# Substitutions in a nanobody designed against a YCII-related protein

The target was a YCII-related domain-containing protein from Chloroflexota.

Target sequence: MGSFSEVPLPDFIYLIHPLREGFFENPTEEENTAMEEHFQYLKTGMHTGQVVLAGPCLDDTFGLVVFQAQDETSAHAFMMEDPSIQKNVMMAELHPFRISLLGTR

Starting nanobody, numbered sequentially along the chain: EVQLQASGGGFVQPGGSLRLSCAASGYTRSIYAIGWFRQAPGKEREFVSAINLYGTPITYYADSVKGRFTISRDNSKNTVYLQMNSLRAEDTATYYCAPFLRGSRTPGEKGFDYWGQGTQVTVSS

Co-folded model of the target and the binder:
Amino acid sequence: MGSFSEVPLPDFIYLIHPLREGFFENPTEEENTAMEEHFQYLKTGMHTGQVVLAGPCLDDTFGLVVFQAQDETSAHAFMMEDPSIQKNVMMAELHPFRISLLGTR
Amino acid sequence: EVQLQASGGGFVQPGGSLRLSCAASGYTRSIYAIGWFRQAPGKEREFVSAINLYGTPITYYADSVKGRFTISRDNSKNTVYLQMNSLRAEDTATYYCAPFLRGSRTPGEKGFDYWGQGTQVTVSS
Repeated sequence: MGSFSEVPLPDFIYLIHPLREGFFENPTEEENTAMEEHFQYLKTGMHTGQVVLAGPCLDDTFGLVVFQAQDETSAHAFMMEDPSIQKNVMMAELHPFRISLLGTR
Repeated sequence: EVQLQASGGGFVQPGGSLRLSCAASGYTRSIYAIGWFRQAPGKEREFVSAINLYGTPITYYADSVKGRFTISRDNSKNTVYLQMNSLRAEDTATYYCAPFLRGSRTPGEKGFDYWGQGTQVTVSS
């Protein structure tokens, strides 16, 4: 049974980009492992309801994570705990966001 | 169009220090971060360090330079600095600064190449 008094958490988005020039053409074993851990990190976030949507651009320009957090400080902490960022594979940019429209698939 | 100018290289003995500067001009709003890369003769260019330009600073370091190099920014001067301490012979390279652009796959991608001439760092006893 849901609660009518529960306030929705704010939305945020972070985009990820490779730090190394040859990432797509010649990924290292360490990079591949970090990206596998990144995927599991986001799966866990999906199961807890914190991650709303995530995936890579198929033209390789960035990866995208749409998620919820209490405030910008906790959003930053969630982003910085991503293994792809902790292991220096990806850099990220964090933005406050608003899910104005969300369709069903 | 974004233009980045790297400077501050030189000749230094092992254990010494240098500070590199990367001055930005042009359409800087298209850049979300600036990174340092280096290339030694006969080797591929490798990532050294990066810093985001907006919001709370986030810094990134290659494992080979962590604890020895510090990246920083001065947004009032549109400049990013790389403080290199405890330099080793292995740090000898041409150092480049390059933008991380929205819409690019990686830094230095074709059509967004801002590598320029770089600045030489030579560490030798």

None of these binders was made or assayed, and all structures and binding effects are predictions.

## 1. Arg102Gln + Gly103Glu

Arg102Gln + Gly103Glu, compared with the starting nanobody as parent, was predicted to reduce affinity for the target. In the parent's CDR3, Arg102 formed a salt bridge with target Glu93, and Gly103 grazed target Thr61. The candidate could not be placed reliably on the target. Removing a positive charge and adding a negative one near an acidic surface may have been unfavorable, although the two effects were not separated.

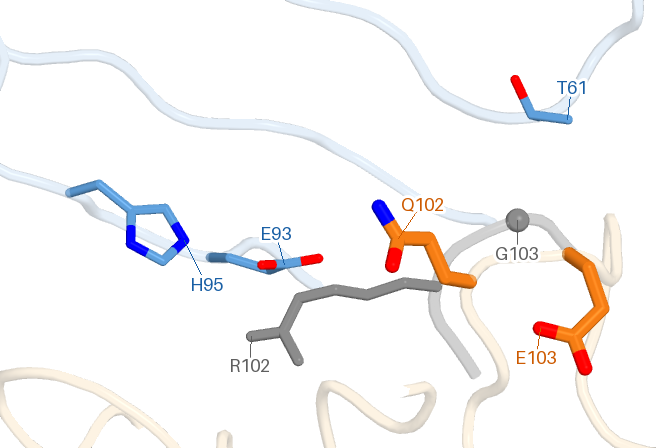
Arg102Gln + Gly103Glu near target Thr61, Glu93 and His95, with old side chains in gray, new ones in orange and target residues in blue. Throughout, dashed lines are the polar contacts of just the one model drawn; the text goes by what most predictions agree on, which may be fewer bonds.

## 2. Arg105Ala

Within the binder, the Arg105Ala change decreased predicted affinity. Arg105, in CDR3, had lain against target Phe24 and Asp60 and formed salt bridges with Glu25 and Asp60. Alanine has neither the reach nor the charge for these interactions, which probably explains why no dependable binding mode emerged.

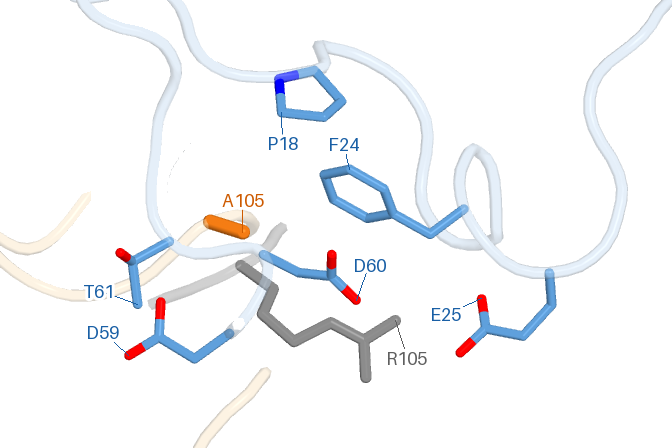
Arg105Ala with target Phe24, Glu25 and Asp60.

## 3. Tyr32Gly + Ser104Asp + Arg105Leu

With Tyr32Gly + Ser104Asp + Arg105Leu, predicted affinity worsened. In the parent, CDR1 Tyr32 hydrogen-bonded to target His17 and rested against His17, Met91 and Glu93, while CDR3 Ser104 only brushed Thr61. The candidate's orientation was uncertain. It lacked both the tyrosine ring and the charge at 105, and carried a new carboxylate near an acidic target loop; any of these could have contributed.

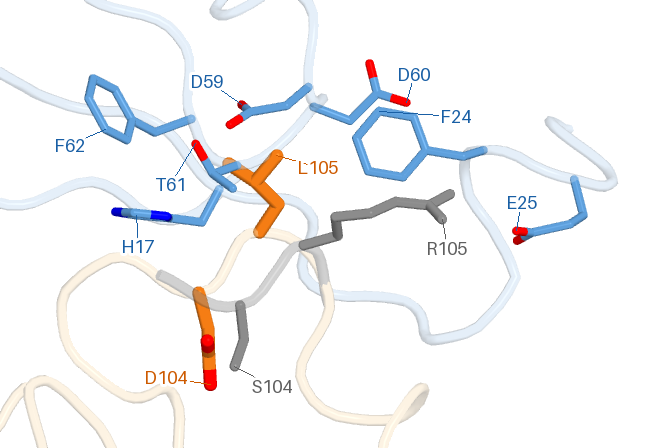
Arg105Leu and Ser104Asp, laid onto the parent's pose, near target Phe24, Glu25, Asp60 and Thr61.

## 4. Tyr32His + Ala50Val + Gly108His

Tyr32His + Ala50Val + Gly108His was predicted to bind more weakly than the parent. CDR2 Ala50 had been at the margin of target Leu19, and CDR3 Gly108 had no persistent contact. No reliable complex was obtained. Histidine may not have reproduced the contacts of Tyr32 with the target's strands, or the added bulk at 50 and 108 may have interfered.

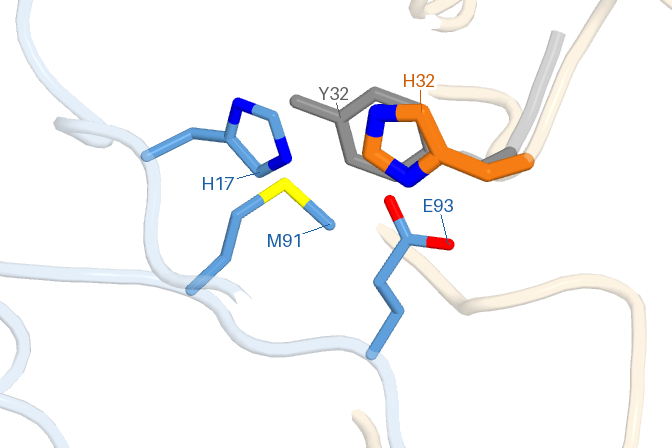
Tyr32His with target His17, Met91 and Glu93.

## 5. Thr56Ile

The Thr56Ile change left the binder's predicted affinity essentially unaltered. CDR2 Thr56 had only skimmed target His76, whereas isoleucine reached Glu72 in the same helical region. The added contact was apparently too modest to matter, and the parent was retained.

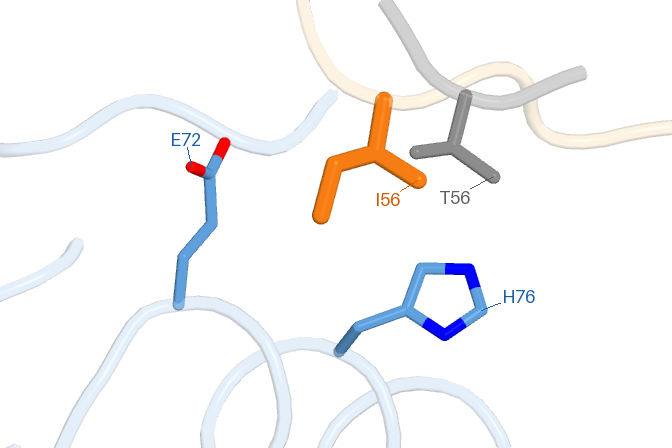
Thr56Ile beside target Glu72 and His76.

## 6. Pro57Gly + Glu109Ala

For Pro57Gly + Glu109Ala, modelled affinity declined. Neither CDR2 Pro57 nor CDR3 Glu109 had engaged the target consistently, yet the candidate had no well-defined placement. Direct contacts did not explain the result; altered loop conformation was one possibility.

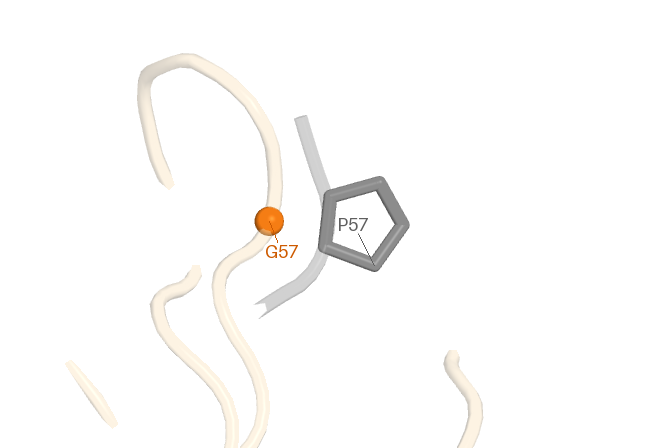
Pro57Gly, with no target residue close enough to be drawn.

## 7. Phe100Tyr

Phe100Tyr, compared with the parent, was predicted to enhance affinity greatly. CDR3 Phe100 had sat against target Leu19 and Met91. Tyrosine kept these contacts and added a hydrogen bond to the Leu19 backbone, while framework Trp115 gained contact with target Glu21. The hydroxyl probably supplied a polar anchor without sacrificing the ring's hydrophobic fit. This candidate became the parent.

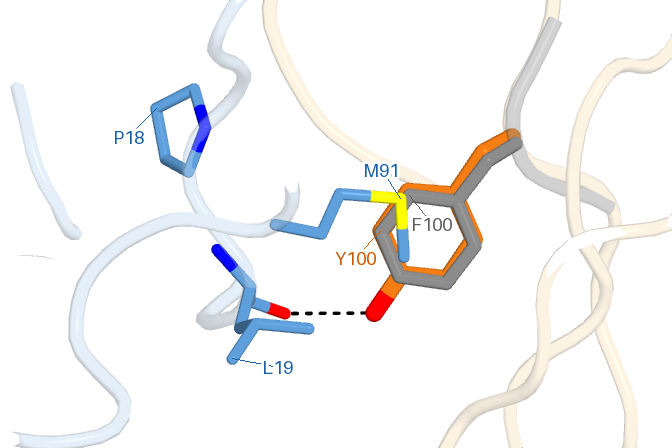
Phe100Tyr with target Pro18, Leu19 and Met91.

## 8. Thr106Val

Within the binder, Thr106Val made little difference to predicted affinity. CDR3 Thr106 contacted target Pro18, Glu21 and Phe24 and, in this parent, hydrogen-bonded to the Glu21 backbone. Valine, similar in shape but lacking the hydroxyl, kept the packing and lost the bond, suggesting that the bond contributed little. Threonine was retained.

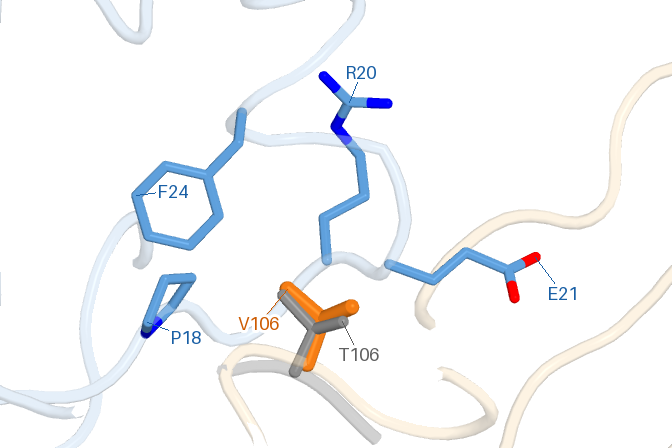
Thr106Val with target Pro18, Glu21 and Phe24.

## 9. Tyr32Val

With Tyr32Val, computed affinity fell sharply. The parent's Tyr32 hydrogen-bonded to target His17 and lay against His17 and Met91. Valine has neither ring nor hydroxyl, and the candidate could not be positioned with confidence. In this background, the tyrosine appeared to help hold the binder on the target's strands.

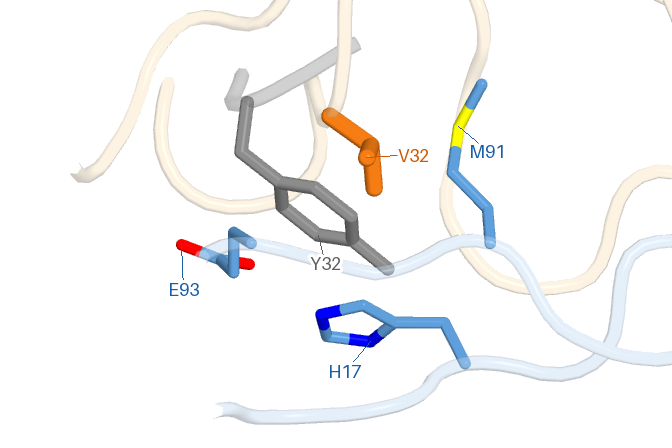
Tyr32Val near target His17, Met91 and Glu93.

## 10. Tyr32Val + Tyr54Asp

Tyr32Val + Tyr54Asp was predicted to enhance affinity relative to the parent. Val32 gave up the tyrosine's interactions with target His17 and nestled against Met91 and Glu93. Binder Thr106 lost its contact and hydrogen bond with target Glu21. CDR2 position 54 made no lasting contact as either tyrosine or aspartate.

Because Tyr32Val alone had fared so poorly, Tyr54Asp evidently made the difference in the valine background, although the contacts did not show how. Both substitutions were carried forward.

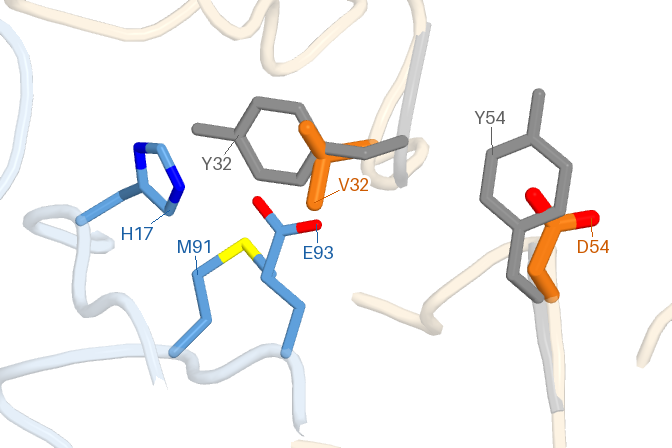
Tyr32Val + Tyr54Asp, with target His17, Met91 and Glu93.

## 11. Pro107Phe

The Pro107Phe change decreased the binder's predicted affinity. CDR3 Pro107 had lightly bordered the target from Pro18 to Glu21, whereas phenylalanine pressed against Leu19 and Met91. Binder Tyr100 lost its bond to the Leu19 backbone and instead contacted and hydrogen-bonded to target His17, and Val32 lost its contacts with Met91 and Glu93. The new ring seemed to compete for a surface that was already well occupied.

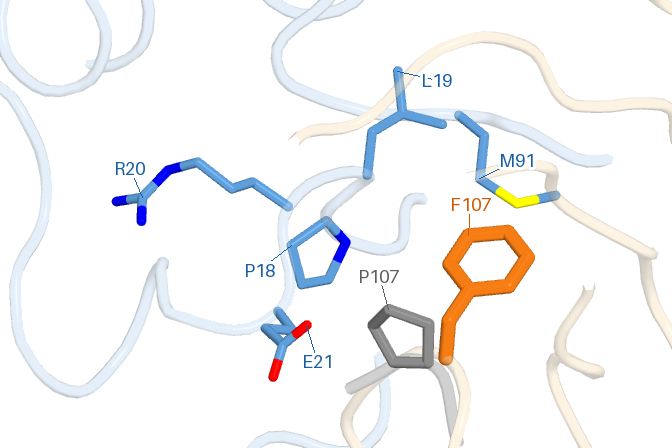
Pro107Phe with target Pro18 to Glu21 and Met91.

## 12. Arg102Tyr

For Arg102Tyr, predicted affinity worsened. Tyrosine lay against target Glu93 and hydrogen-bonded to it, replacing the arginine's salt bridge. A neutral donor thus appeared to be a poorer partner for this carboxylate than a positively charged group.

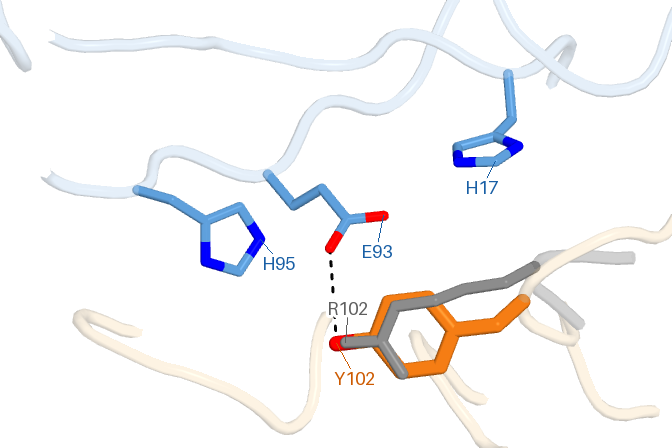
Arg102Tyr with target His17, Glu93 and His95.

## 13. Thr56Phe + Pro57Gly + Lys110Arg

Thr56Phe + Pro57Gly + Lys110Arg, compared with the parent, was predicted to strengthen binding. Thr56 had no stable contact in the parent, but Phe56 spanned target Glu72, His76 and Leu94, bridging helix and strand. Binder Asn52 also gained a hydrogen bond to the backbone of target Ala92. Position 57 and CDR3 position 110 had no regular contact before or after.

The aromatic ring was a plausible source of the gain, but this candidate did not isolate it. All three substitutions entered the new parent.

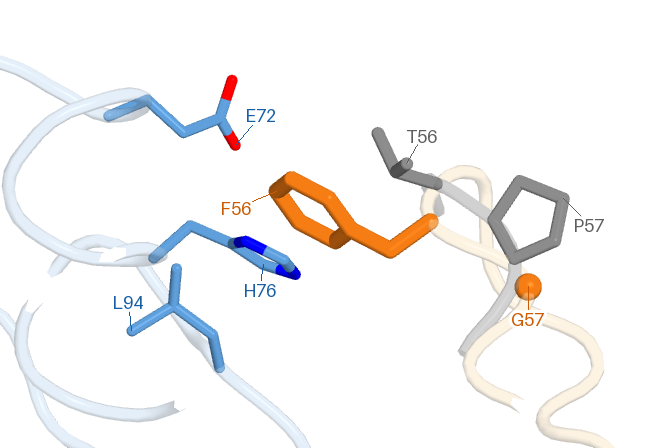
Thr56Phe and Pro57Gly near target Glu72, His76 and Leu94.

## 14. Thr106Ser

Within the binder, the Thr106Ser change did not appreciably alter predicted affinity. Serine gave up the threonine's remaining contact, with target Phe24, and binder Val32 lost contact with target Met91. Together with the valine result, this suggested that position 106 bore little of the interaction. The parent was kept.

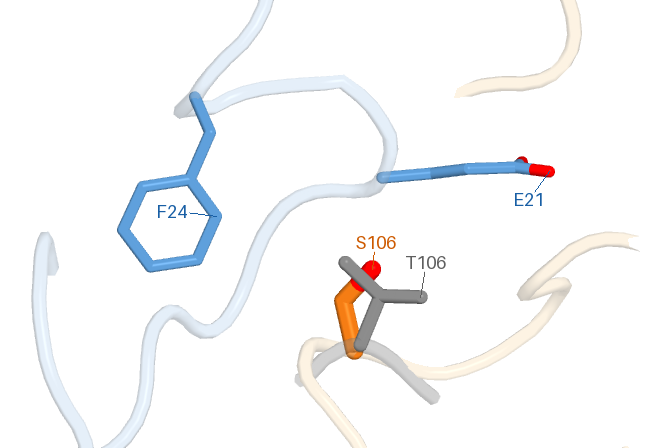
Thr106Ser near target Glu21 and Phe24.

## 15. Phe56Trp + Thr59Tyr + Gly103Gln

With Phe56Trp + Thr59Tyr + Gly103Gln, modelled affinity worsened markedly. Trp56 still met target Glu72 and His76 but not Leu94. CDR2 Tyr59 and CDR3 Gln103 lost their predecessors' faint contacts with target Asn88 and Thr61, respectively.

Elsewhere in the binder, Tyr100 exchanged its packing and hydrogen bond at target Leu19 for contact with His17, Val32 left Met91, and Arg110 reached Phe24 and Asp60. The larger side chains may have shifted the binder off its Leu19 anchor, but no single substitution could be held responsible.

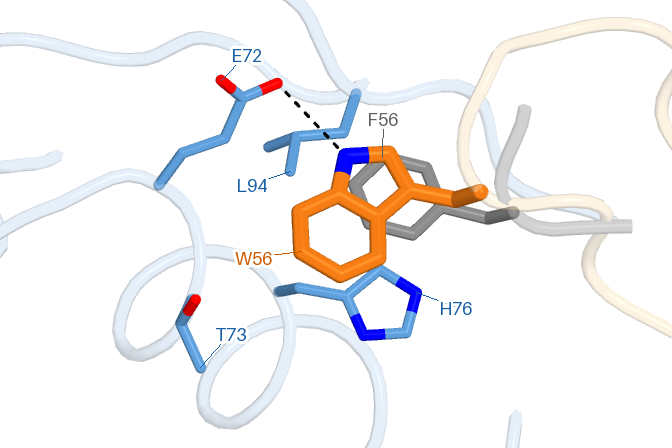
Phe56Trp with target Glu72, Thr73, His76 and Leu94.

## 16. Asn52Leu + Ser104Asn + Pro107Tyr

Asn52Leu + Ser104Asn + Pro107Tyr was predicted to reduce affinity greatly relative to the parent. CDR2 Asn52 had bonded to the backbone of target Ala92, Ser104 had grazed His17 and Thr61, and Pro107 had rested on Glu21. The candidate had no trustworthy binding geometry. Leucine cannot form a side-chain hydrogen bond, and tyrosine at 107 may have crowded the site as phenylalanine seemed to, but the individual effects were unresolved.

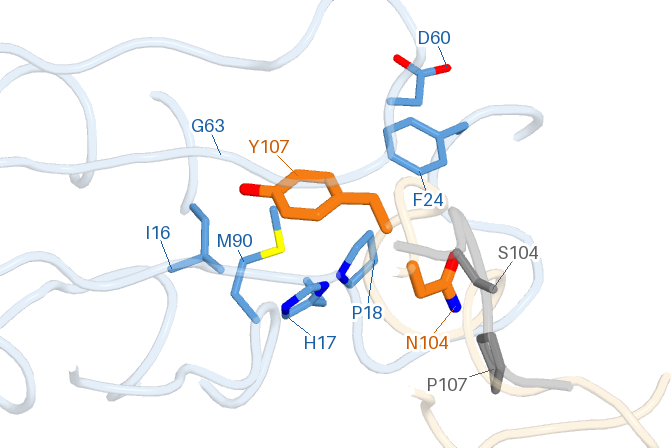
Pro107Tyr and Ser104Asn, laid onto the parent's pose, near target His17, Pro18, Phe24, Asp60 and Met90.

## 17. Phe56Thr

The Phe56Thr change lowered the binder's predicted affinity. Restoring threonine removed the contacts with target Glu72, His76 and Leu94. Since Gly57 and Arg110 remained, this reversion isolated a contribution from Phe56, whose ring probably covered a surface that threonine was too short to reach.

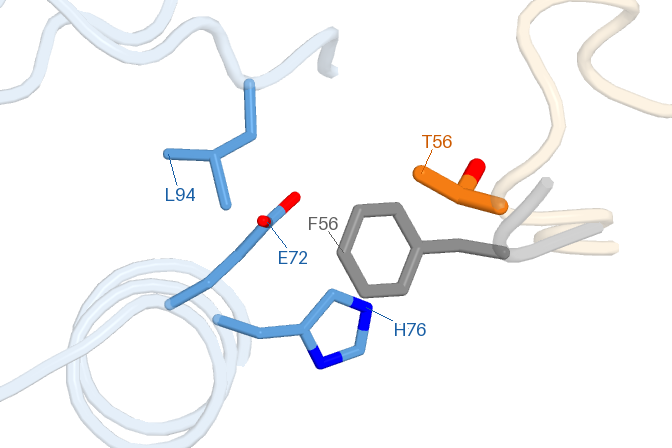
Phe56Thr near target Glu72, His76 and Leu94.

## 18. Ile58Ala

For Ile58Ala, computed affinity improved. CDR2 position 58 contacted the helical target residue Met80 as either isoleucine or alanine, while binder Ala33 lost contact with target Met91. The contacts offered no clear explanation, though a smaller side chain may have let the loop settle more comfortably against the helix. This candidate became the parent.

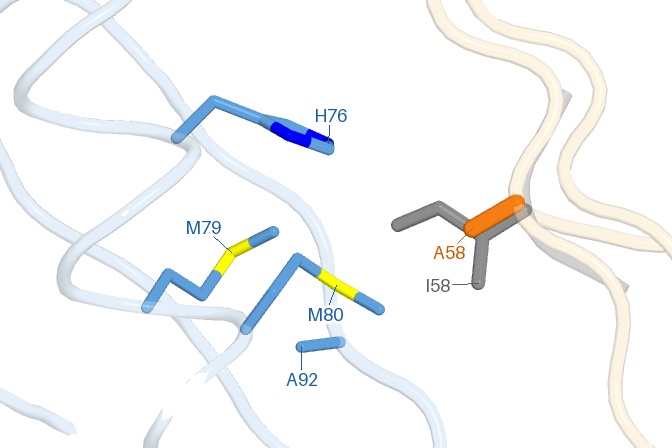
Ile58Ala with target His76, Met79, Met80 and Ala92.

## 19. Arg102Phe

Arg102Phe, compared with the parent, was predicted to reduce affinity. Arg102 by now lay against target Leu15 as well as pairing with Glu93. Phenylalanine preserved the Leu15 contact but not the salt bridge, again suggesting that the charge mattered. Arginine was retained.

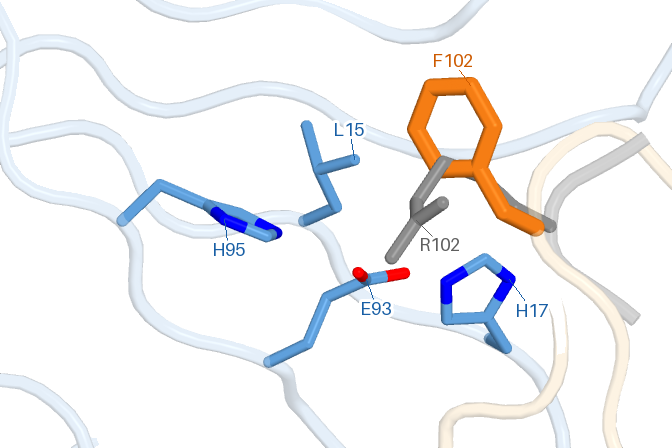
Arg102Phe with target Leu15, His17, Glu93 and His95.

## Final design

The best design was candidate 18, which carried Tyr32Val + Tyr54Asp + Thr56Phe + Pro57Gly + Ile58Ala + Phe100Tyr + Lys110Arg. It was predicted to bind far better than the starting nanobody, and its interface was modelled with confidence.

Final sequence: EVQLQASGGGFVQPGGSLRLSCAASGYTRSIVAIGWFRQAPGKEREFVSAINLDGFGATYYADSVKGRFTISRDNSKNTVYLQMNSLRAEDTATYYCAPYLRGSRTPGERGFDYWGQGTQVTVSS

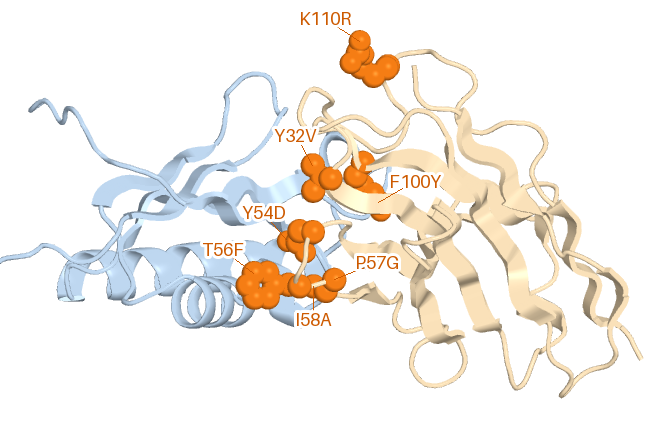
The final complex, with the target in pale blue, the binder in pale orange and side chains that differ from the start as orange spheres.

## What the predictions favored

Around target Leu19 and Met91, the predictions favored aromatic side chains, especially those that also bonded to the backbone. Binder Tyr100 both contacted and hydrogen-bonded to Leu19, and its introduction gave the largest single-substitution gain. Framework Phe47 and Tyr60 also covered Leu19, and Tyr60 reached Met91 and joined Asn52 in bonding to the backbone of target Ala92. The framework residues were not varied, so their importance was inferred from contacts alone.

At the target's acidic residues, the predictions favored arginine: binder Arg102 for Glu93, and Arg105 for Glu25 and Asp60. Every candidate that replaced either fared worse. Framework Arg45 formed a further salt bridge with target Glu21.

Along the target's helical surface, phenylalanine was preferred at binder position 56, against Glu72 and His76, and alanine at 58, against Met80. Valine at 32 was favored only together with Asp54, whereas position 106 tolerated threonine, valine or serine.

The changes to avoid were removing either CDR3 arginine, shrinking Tyr32 without the accompanying Asp54, and placing an aromatic ring at 107. Added contacts did not compensate in candidates where Tyr100 lost its hydrogen bond to the target's Leu19 backbone.